Nanobody mutants against an Rpn family nuclease

The target is an Rpn family recombination-promoting nuclease/putative transposase from Bacillaceae.

Target sequence: MTKEYLDLKMDFMFKQLFGHPSRKNITIAFLNDLLNRKGQDRIVDVRYENTERIKSDPDGKTGLLDILVYTSNHERINIEIQVGNQHNMTERVLYYWAKLFFSPLASGQNDTELVPTIMISILNYPLFPHQNDRFHNSFHIYEDLDFYMWGSHLEFHTFDLTKFSQVKVETI

Starting nanobody, numbered sequentially rather than by an antibody scheme: QLQLVESGGGLVQAGGSLRLSCTASGSTFLMGWFRQGPGKEREFVAVIFTATGSTYYVDSVKGRFTISRDNAKNTLYLQMNSLKSEDTAVYYCAAVSPANIGKGYWGKGTRVTVSS

In silico complex, binder last:
């Protein structure tokens, strides 16, 4: 996908909020909010990475917004906003997680270093209909019976905008 | 189609205050304010994420402007204090609807003029 085609798909408002590294403070605040990161767990800085080489879709489809960052917490986070139901979205998220997880980090990184890789999907349709009514779901690898974590290298988040009307927002 | 109607613009002296309002006709995922000064491109001012109430500002207005939302009235506000001549612009309300996340919606704008 050329840069020109990606720019044509991105709305002016989204470009203004997320499309320029000079406004990374907006992206940092958004990530901390979405991941509920507080205190010492907060992301304080990010470095943008190019998703175009890693996430080239063979069928040419791309999301509305697709941002990849490496954070001050030494992790890789991808935020993707998707329009329209992709029937294979669970397989797609896993596929791109794997591509990102094994892809070399930018300069200053050993080619074999594996870091926590977090996939955030903001969707306008229910990915897991009939499971629950929550706006936010998070997924980790757990032992089947006692639910202790395998590790932190795989982490998925979904934000289901069809559940958005159930969210309470405190006014100033 | 989500509709946005701004109000509250006007003439104000430097150092003064003004409050802009924007009423939305439906549900929003996020709402914000942009502005366009004379001969300039439209630029980001402030945004609020409707789900959490988290807010973000461009550096030039941080500490002077406050974005807020009244959920009961479905109305976005921008409280502008300590206004400067550089704040002179047409201010636009912007929003994203959960029903059509691929499209940004814009109001017609409200004019703010800051005189010295």
């Amino acid at each position: 996908m050329t840069k020109e085609y990606l720019d044509l798909k991105m709305d002016f408002m989204f470009k203004q909020l997320f499309g320029h590294p000079s406004r990374k403070n907006i992206t940092i605040a958004f990530l901390n909010d979405l991941l509920n990161r507080k205190g010492q767990d907060r992301i304080v800085d990010v470095r943008y990475e190019n998703t175009e080489r890693i996430k080239s879709d063979p069928d040419g489809k791309t999301g509305l917004l697709d941002i990849l960052v490496y954070t001050s917490n030494h992790e890789r986070i991808n935020i993707e906003i998707q329009v329209g139901n992709q029937h294979n979205m669970t397989e797609r998220v896993l596929y791109y997680w794997a591509k990102l997880f094994f892809s070399p980090l930018a300069s200053g990184q050993n080619d074999t270093e594996l870091v926590p890789t977090i996939m955030i999907s903001i969707l306008n349709y229910p990915l897991f209909p009939h499971q629950n009514d929550r706006f936010h779901n998070s997924f980790h690898i757990y032992e089947d019976l006692d639910f202790y974590m395998w590790g932190s290298h795989l982490e998925f988040h979904t934000f289901d905008l069809t559940k958005f009307s159930q969210v309470k927002v405190e006014t100033i | 189609q989500l509709q946005l109607v701004e109000s509250g613009g006007g003439l104000v002296q430097a150092g003064g205050s003004l409050r802009l309002s924007c009423t939305a006709s439906g549900s929003t995922f996020l709402m914000g304010w942009f502005r366009q000064g004379p001969g300039k491109e439209r630029e980001f001012v402030a945004v609020i994420f409707t789900a959490t109430g988290s807010t973000y500002y461009v550096d030039s207005v941080k500490g002077r402007f406050t974005i807020s939302r009244d959920n009961a009235k479905n109305t976005l506000y921008l409280q502008m204090n300590s206004l400067k001549s550089e704040d002179t612009a047409v201010y636009y309300c912007a929003a994203v609807s959960p029903a059509n996340i691929g499209k940004g919606y814009w109001g017609k704008g409200t004019r703010v003029t800051v005189s010295s």

All structures and binding outcomes here are computed predictions, and none comes from an experiment.

Mutant 1. Would I101L with G102Q be a step backward for this binder? Prediction: No, more like standing still. Leucine at 101 keeps isoleucine's contacts with target I81 and L161 but loses V83. Glutamine at 102 rests against target L64 and V83, which glycine only brushes. The loss and gain may offset each other. The starting sequence remains the working design.

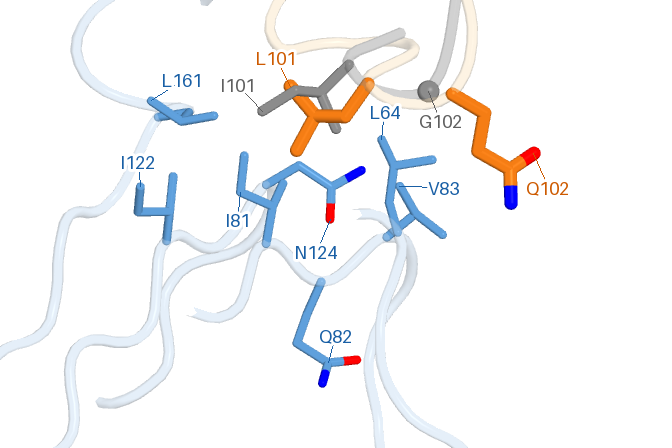
I101L and G102Q near target L64, I81, V83 and L161, with old side chains gray, new ones orange and target residues blue. Dashes in these pictures mark polar contacts in a single prediction; a bond that most other predictions lack is treated as absent in the text.

Mutant 2. Can you tell whether A51N, T52V and S54D compromise binding? Prediction: They don't; they strengthen it greatly. Binder N51 trades alanine's contacts with target F135 and F164 for packing against D33 and F159 and hydrogen bonds to the backbone of D33 and L34. Binder T52 and S54 give up their side-chain hydrogen bonds to target D33, which now bonds to the binder's backbone from 50 through 54. Binder D54 also forms a salt bridge with target R42. Backbone NH groups suit a carboxylate, and these gains plausibly outweigh the repulsion between binder D54 and target D33. All three replacements enter the working design.

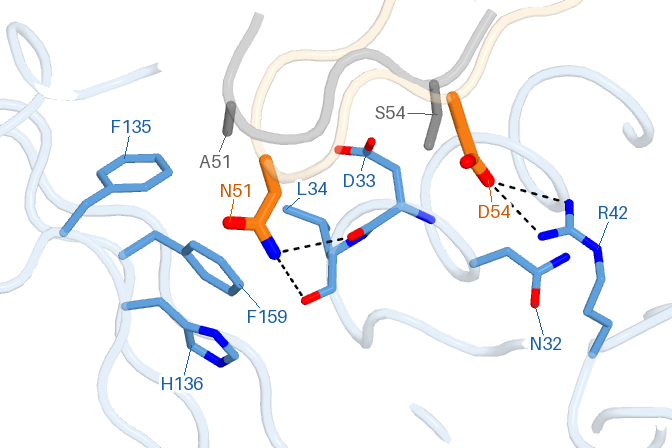
A51N and S54D near target D33, L34 and R42, with the old binder laid onto the new pose.

Mutant 3. Is there any binding benefit from G53R with D54K? Prediction: None. The pair is a serious liability. No reliable binding pose emerges, so only the old contacts offer clues. Lysine would put a positive charge where binder D54 pairs with target R42, and arginine may distort the turn where binder G53 bonds to target D33. Neither is kept.

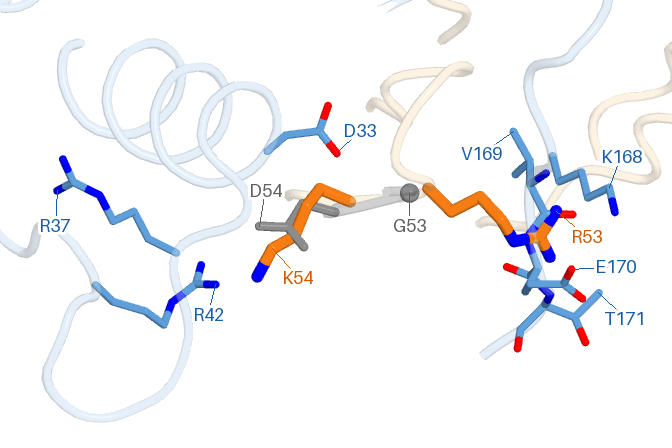
G53R and D54K near target D33 and R42, with the mutant laid onto the earlier design's pose.

Mutant 4. Would Y56T with A94F set this binder back? Prediction: No, it is a step forward. Tyrosine at 56 lies against target N25 and I26; the smaller threonine keeps both, adds A29 and hydrogen-bonds to N25. At 94, alanine touches target M13, whereas phenylalanine reaches L17, a suitable nonpolar partner for its ring. Binder T28 gains a backbone hydrogen bond to target Q166, although binder T50 loses its bond to target D33. Either replacement could account for the gain, and both join the working design.

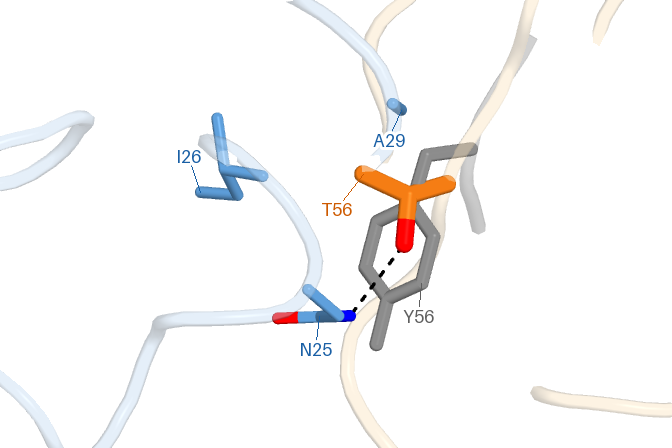
Y56T beside target N25, I26 and A29.

Mutant 5. Do F29I and T55I compromise binding? Prediction: Yes, binding is badly compromised. Binder F29 sits in a hydrophobic patch formed by target F30, I122, F135, L161 and F164, of which isoleucine reaches only L161. Position 55 goes from grazing target A29 to having no steady partner. Loss of the broad ring is the likelier cause, though it is not tested alone. The working design stands.

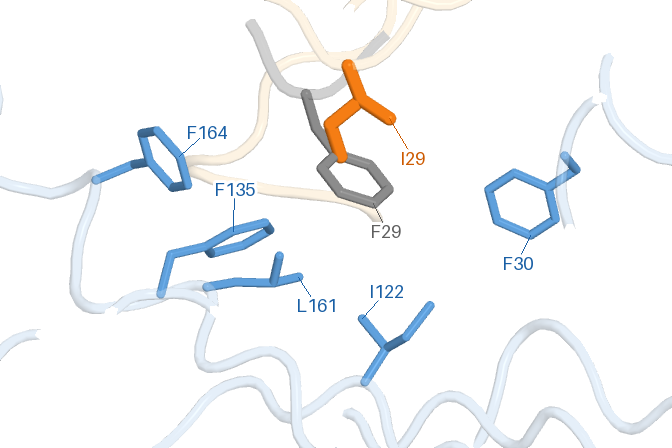
F29I among target F30, I122, F135, L161 and F164.

Mutant 6. Does binding gain anything from F29M with F49Y? Prediction: Nothing. They are a major liability. The mutant cannot be placed on the target with confidence. Methionine may fill the hydrophobic patch less well than binder F29, while tyrosine adds a hydroxyl that may not fit where binder F49 meets target A29, F30 and D33. Both phenylalanines stay.

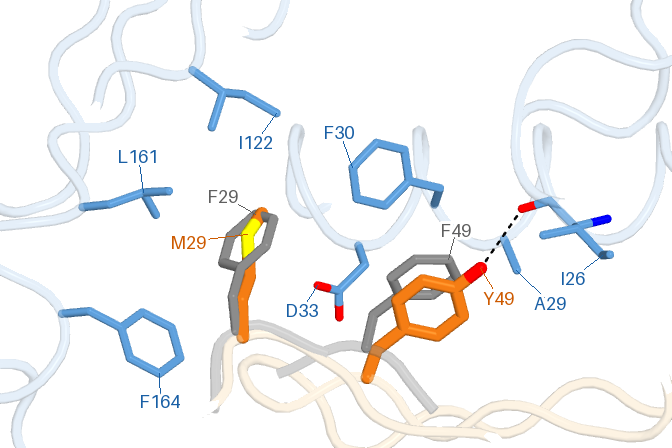
F29M and F49Y near target A29, F30, D33, L161 and F164.

Mutant 7. Would N51H, V96I and K103G be a step backward? Prediction: No, the binder roughly holds its ground. Histidine at 51 loses asparagine's bonds to the target backbone but keeps its own backbone bond to target D33 and meets F135, H136 and F159. Isoleucine at 96 adds target M13 to valine's contact with F14, and position 103 makes little contact either way. Ring packing may compensate for the lost hydrogen bonds. The working design is unchanged.

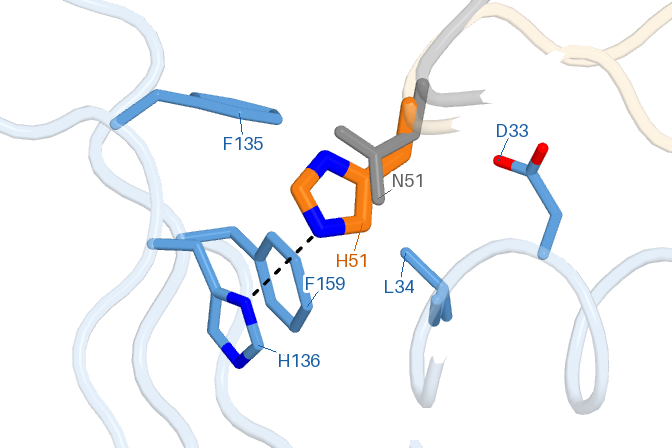
N51H beside target D33, L34, F135, H136 and F159.

Mutant 8. Can you tell whether F49M, T56Y and P98Y compromise binding? Prediction: Yes, severely. Methionine at 49 keeps target A29 but loses F30 and D33. Tyrosine at 56 gives up target A29 and the hydrogen bond to N25, while tyrosine at 98 exchanges target L161 for F135. The pose shifts, and binder F29 loses target I122 and L161, suggesting that the damage spreads into the hydrophobic patch. None is carried forward.

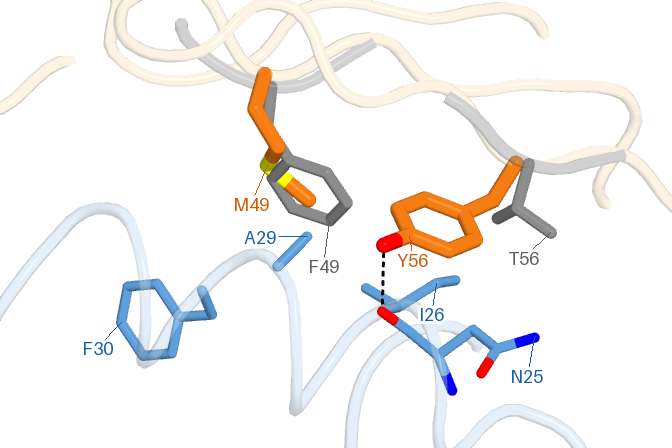
F49M and T56Y near target N25, I26, A29 and F30, with the old binder laid onto the new pose.

Mutant 9. Is there any binding benefit from F49R, T50N and N51Y? Prediction: None. They do substantial harm. The model finds no dependable pose. Arginine would bring a charge against target A29 and F30, a cost that nearby D33 may not repay. The other replacements could disturb binder T50's contact with target F164 and binder N51's hydrogen bonds. All three are dropped.

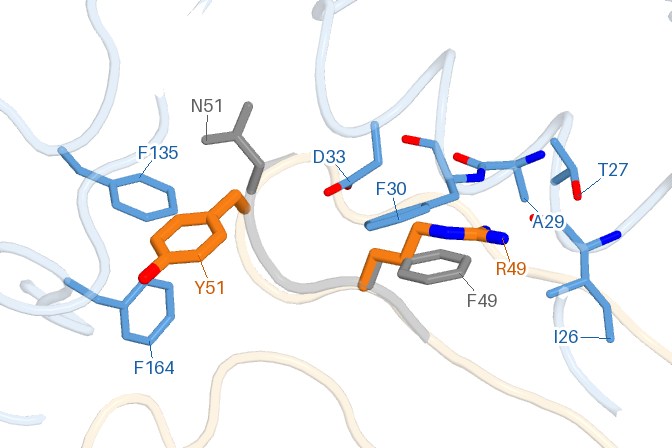
F49R and N51Y near target A29, F30, D33 and F135, with the mutant laid onto the earlier design's pose.

Mutant 10. Would T28I, G53D and D54R move this binder backward? Prediction: Yes, binding worsens sharply. The pose is too uncertain to show new contacts. Isoleucine cannot make threonine's side-chain hydrogen bond to target Q166. Aspartate at 53 would lie near target D33, and arginine at 54 near target R42, so repulsion between like charges is a plausible cause. The working design stays as it is.

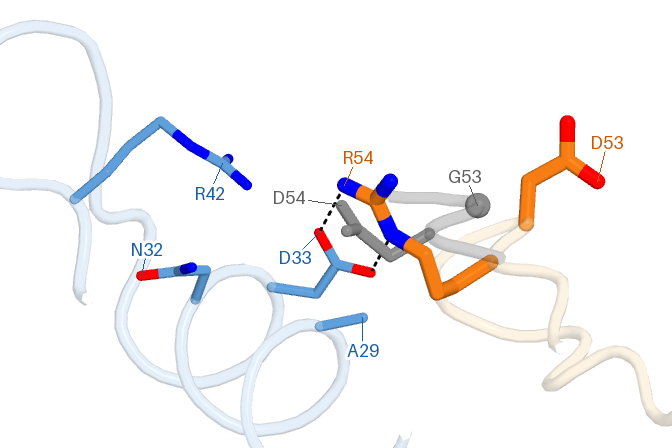
G53D and D54R near target A29, N32, D33 and R42.

Mutant 11. Do S27W, F29R and G102D compromise binding? Prediction: Yes, by a wide margin. Tryptophan at 27 reaches target F135, L161 and F164, where serine makes little contact, and aspartate at 102 meets target V83. Arginine at 29, however, leaves most of the hydrophobic patch and forms a salt bridge with target D33. The pose shifts, and the new contacts apparently cannot replace the phenylalanine's packing. None is retained.

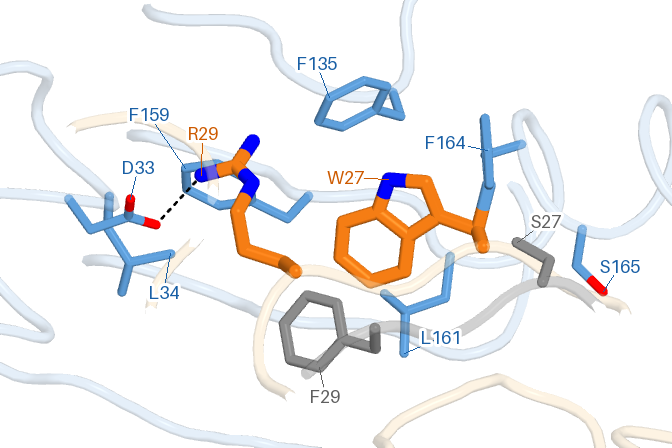
S27W and F29R near target D33, F135, L161 and F164.

Mutant 12. Does binding benefit from F49M, D54G and G102D? Prediction: No. Together they are a heavy liability. Methionine at 49 loses target A29, and glycine at 54 loses the salt bridge with target R42 and only skims D33. Aspartate at 102 gains closer contact with target L64, but the pose moves and binder N51 loses its bond to target L34. A loosened grip around target D33 may explain the decline. The working design stands.

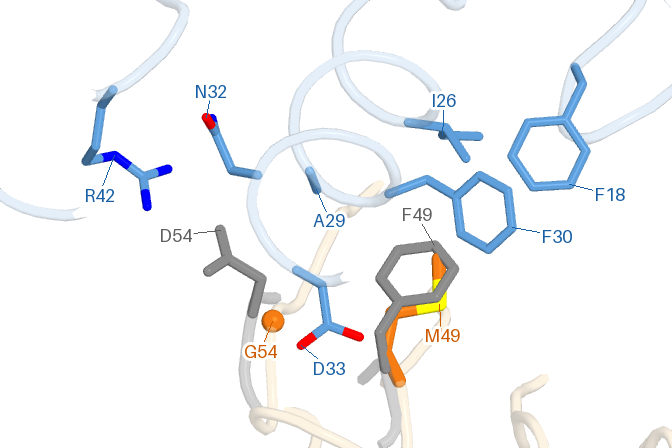
F49M and D54G near target A29, F30, D33 and R42.

Mutant 13. Would T28N, F29W and P98M be a step backward? Prediction: Yes, a long one. Asparagine at 28 loses threonine's hydrogen bonds to target Q166. Tryptophan at 29 keeps target F30 and L161 and adds I81, but loses I122, F135 and F164. Methionine at 98 keeps proline's partners. A larger ring may fit the patch poorly, although the other replacements could share the blame. None is adopted.

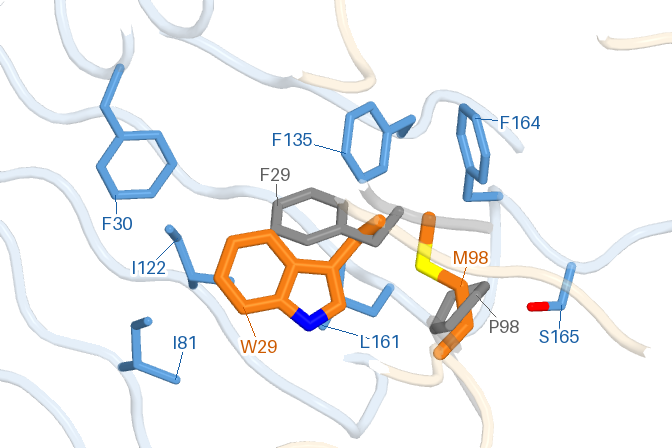
F29W and P98M among target F30, I81, I122, L161 and F164.

Mutant 14. Can you tell whether F49L, V52T and D54S compromise binding? Prediction: Yes, binding suffers greatly. No trustworthy pose is available to explain why. Leucine offers less surface than phenylalanine to target A29 and F30, threonine adds polarity where valine meets target D33 and N36, and serine cannot form a salt bridge with target R42. Any of these could contribute, and all are discarded.

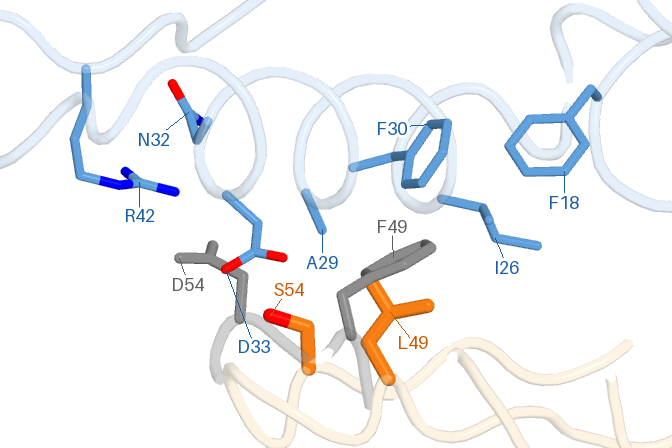
F49L and D54S near target A29, F30, D33 and R42.

Mutant 15. Is there any binding benefit from S27Q with K103Y? Prediction: Yes, binding improves. Serine at 27 hardly reaches target F164 and Q166, whereas the longer glutamine lies against both and hydrogen-bonds to the backbone of Q166. Neither lysine nor tyrosine at 103 has a steady target partner. The contacts point to glutamine, but an indirect effect of tyrosine remains possible. Both enter the working design.

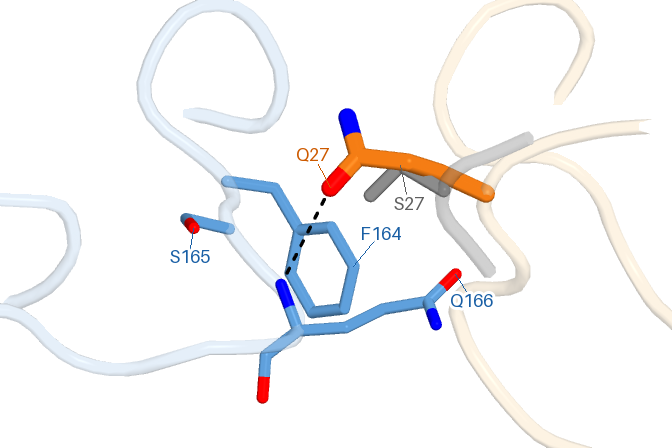
S27Q beside target F164, S165 and Q166.

Mutant 16. Would D54L with Y105M set this binder back? Prediction: Yes, binding becomes much worse. The mutant has no convincing pose. Leucine resembles aspartate in shape but lacks the charge to pair with target R42. Binder Y105 only grazes target M13, so the missing salt bridge is the likelier cause, though tyrosine could also support the binder's own structure. Neither replacement is kept.

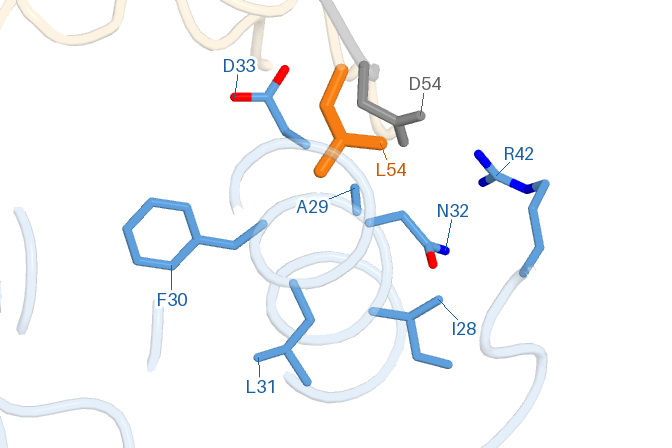
D54L near target A29, D33 and R42, with the mutant laid onto the earlier design's pose.

Mutant 17. Do Q27S and F94A compromise binding? Prediction: Yes, binding is compromised. Both restore starting residues. Serine at 27 loses target Q166 and only brushes F164, while alanine at 94 keeps target M13 but loses L17. Binder F44 also loses target H20 and S22. This suggests that the longer side chains help, without showing how much each contributes. The working design keeps Q27 and F94.

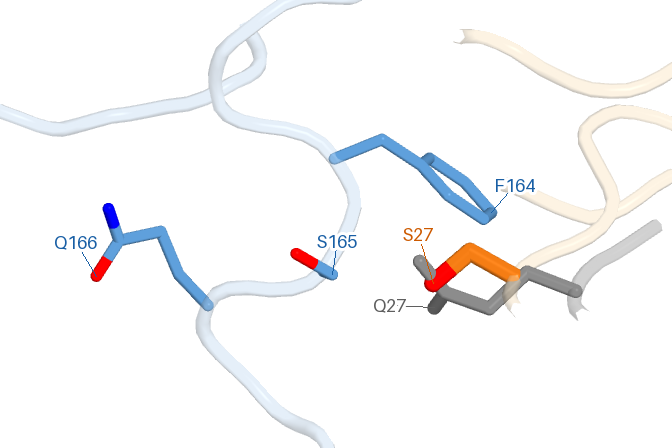
Q27S beside target F164, S165 and Q166.

The best design overall is mutant 15, which carries S27Q, A51N, T52V, S54D, Y56T, A94F and K103Y. It is predicted to bind far better than the starting nanobody, and its interface is modelled with confidence.

Final sequence: QLQLVESGGGLVQAGGSLRLSCTASGQTFLMGWFRQGPGKEREFVAVIFTNVGDTTYVDSVKGRFTISRDNAKNTLYLQMNSLKSEDTAVYYCFAVSPANIGYGYWGKGTRVTVSS

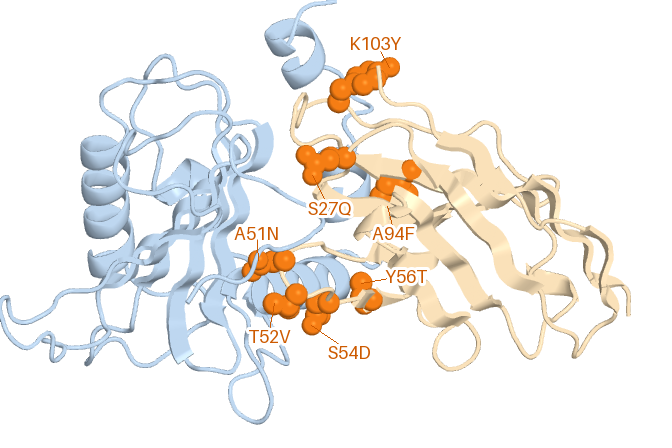
The whole final complex, with the target pale blue, the binder pale orange and side chains that differ from the start as orange spheres.

What does this target want from a binder? The predictions favor phenylalanine at binder 29, against target F14, F30, I122, L161 and F164, and at binder 49, against the helix bearing target A29, F30 and D33. Every mutant that replaces either ring fares far worse, although each also carries other replacements. Nonpolar binder residues L30, F34, F44, F94, V96 and W106 cover target M13, F14 and L17, while binder P98 and I101 meet target L161.

The favored polar anchor is a loop, binder N51, V52, G53 and D54, whose backbone bonds to target D33 and whose aspartate pairs with target R42. Around it, the predictions prefer a compact threonine at 56 together with phenylalanine at 94, and glutamine at 27, alongside T28, reaching target Q166. Histidine at 51 and similar aliphatic residues at 96 and 101 appear tolerated in the combinations tried.

The predictions argue against putting charged, aliphatic or larger aromatic side chains at binder 29 or 49, charging position 53, or removing the negative charge at 54.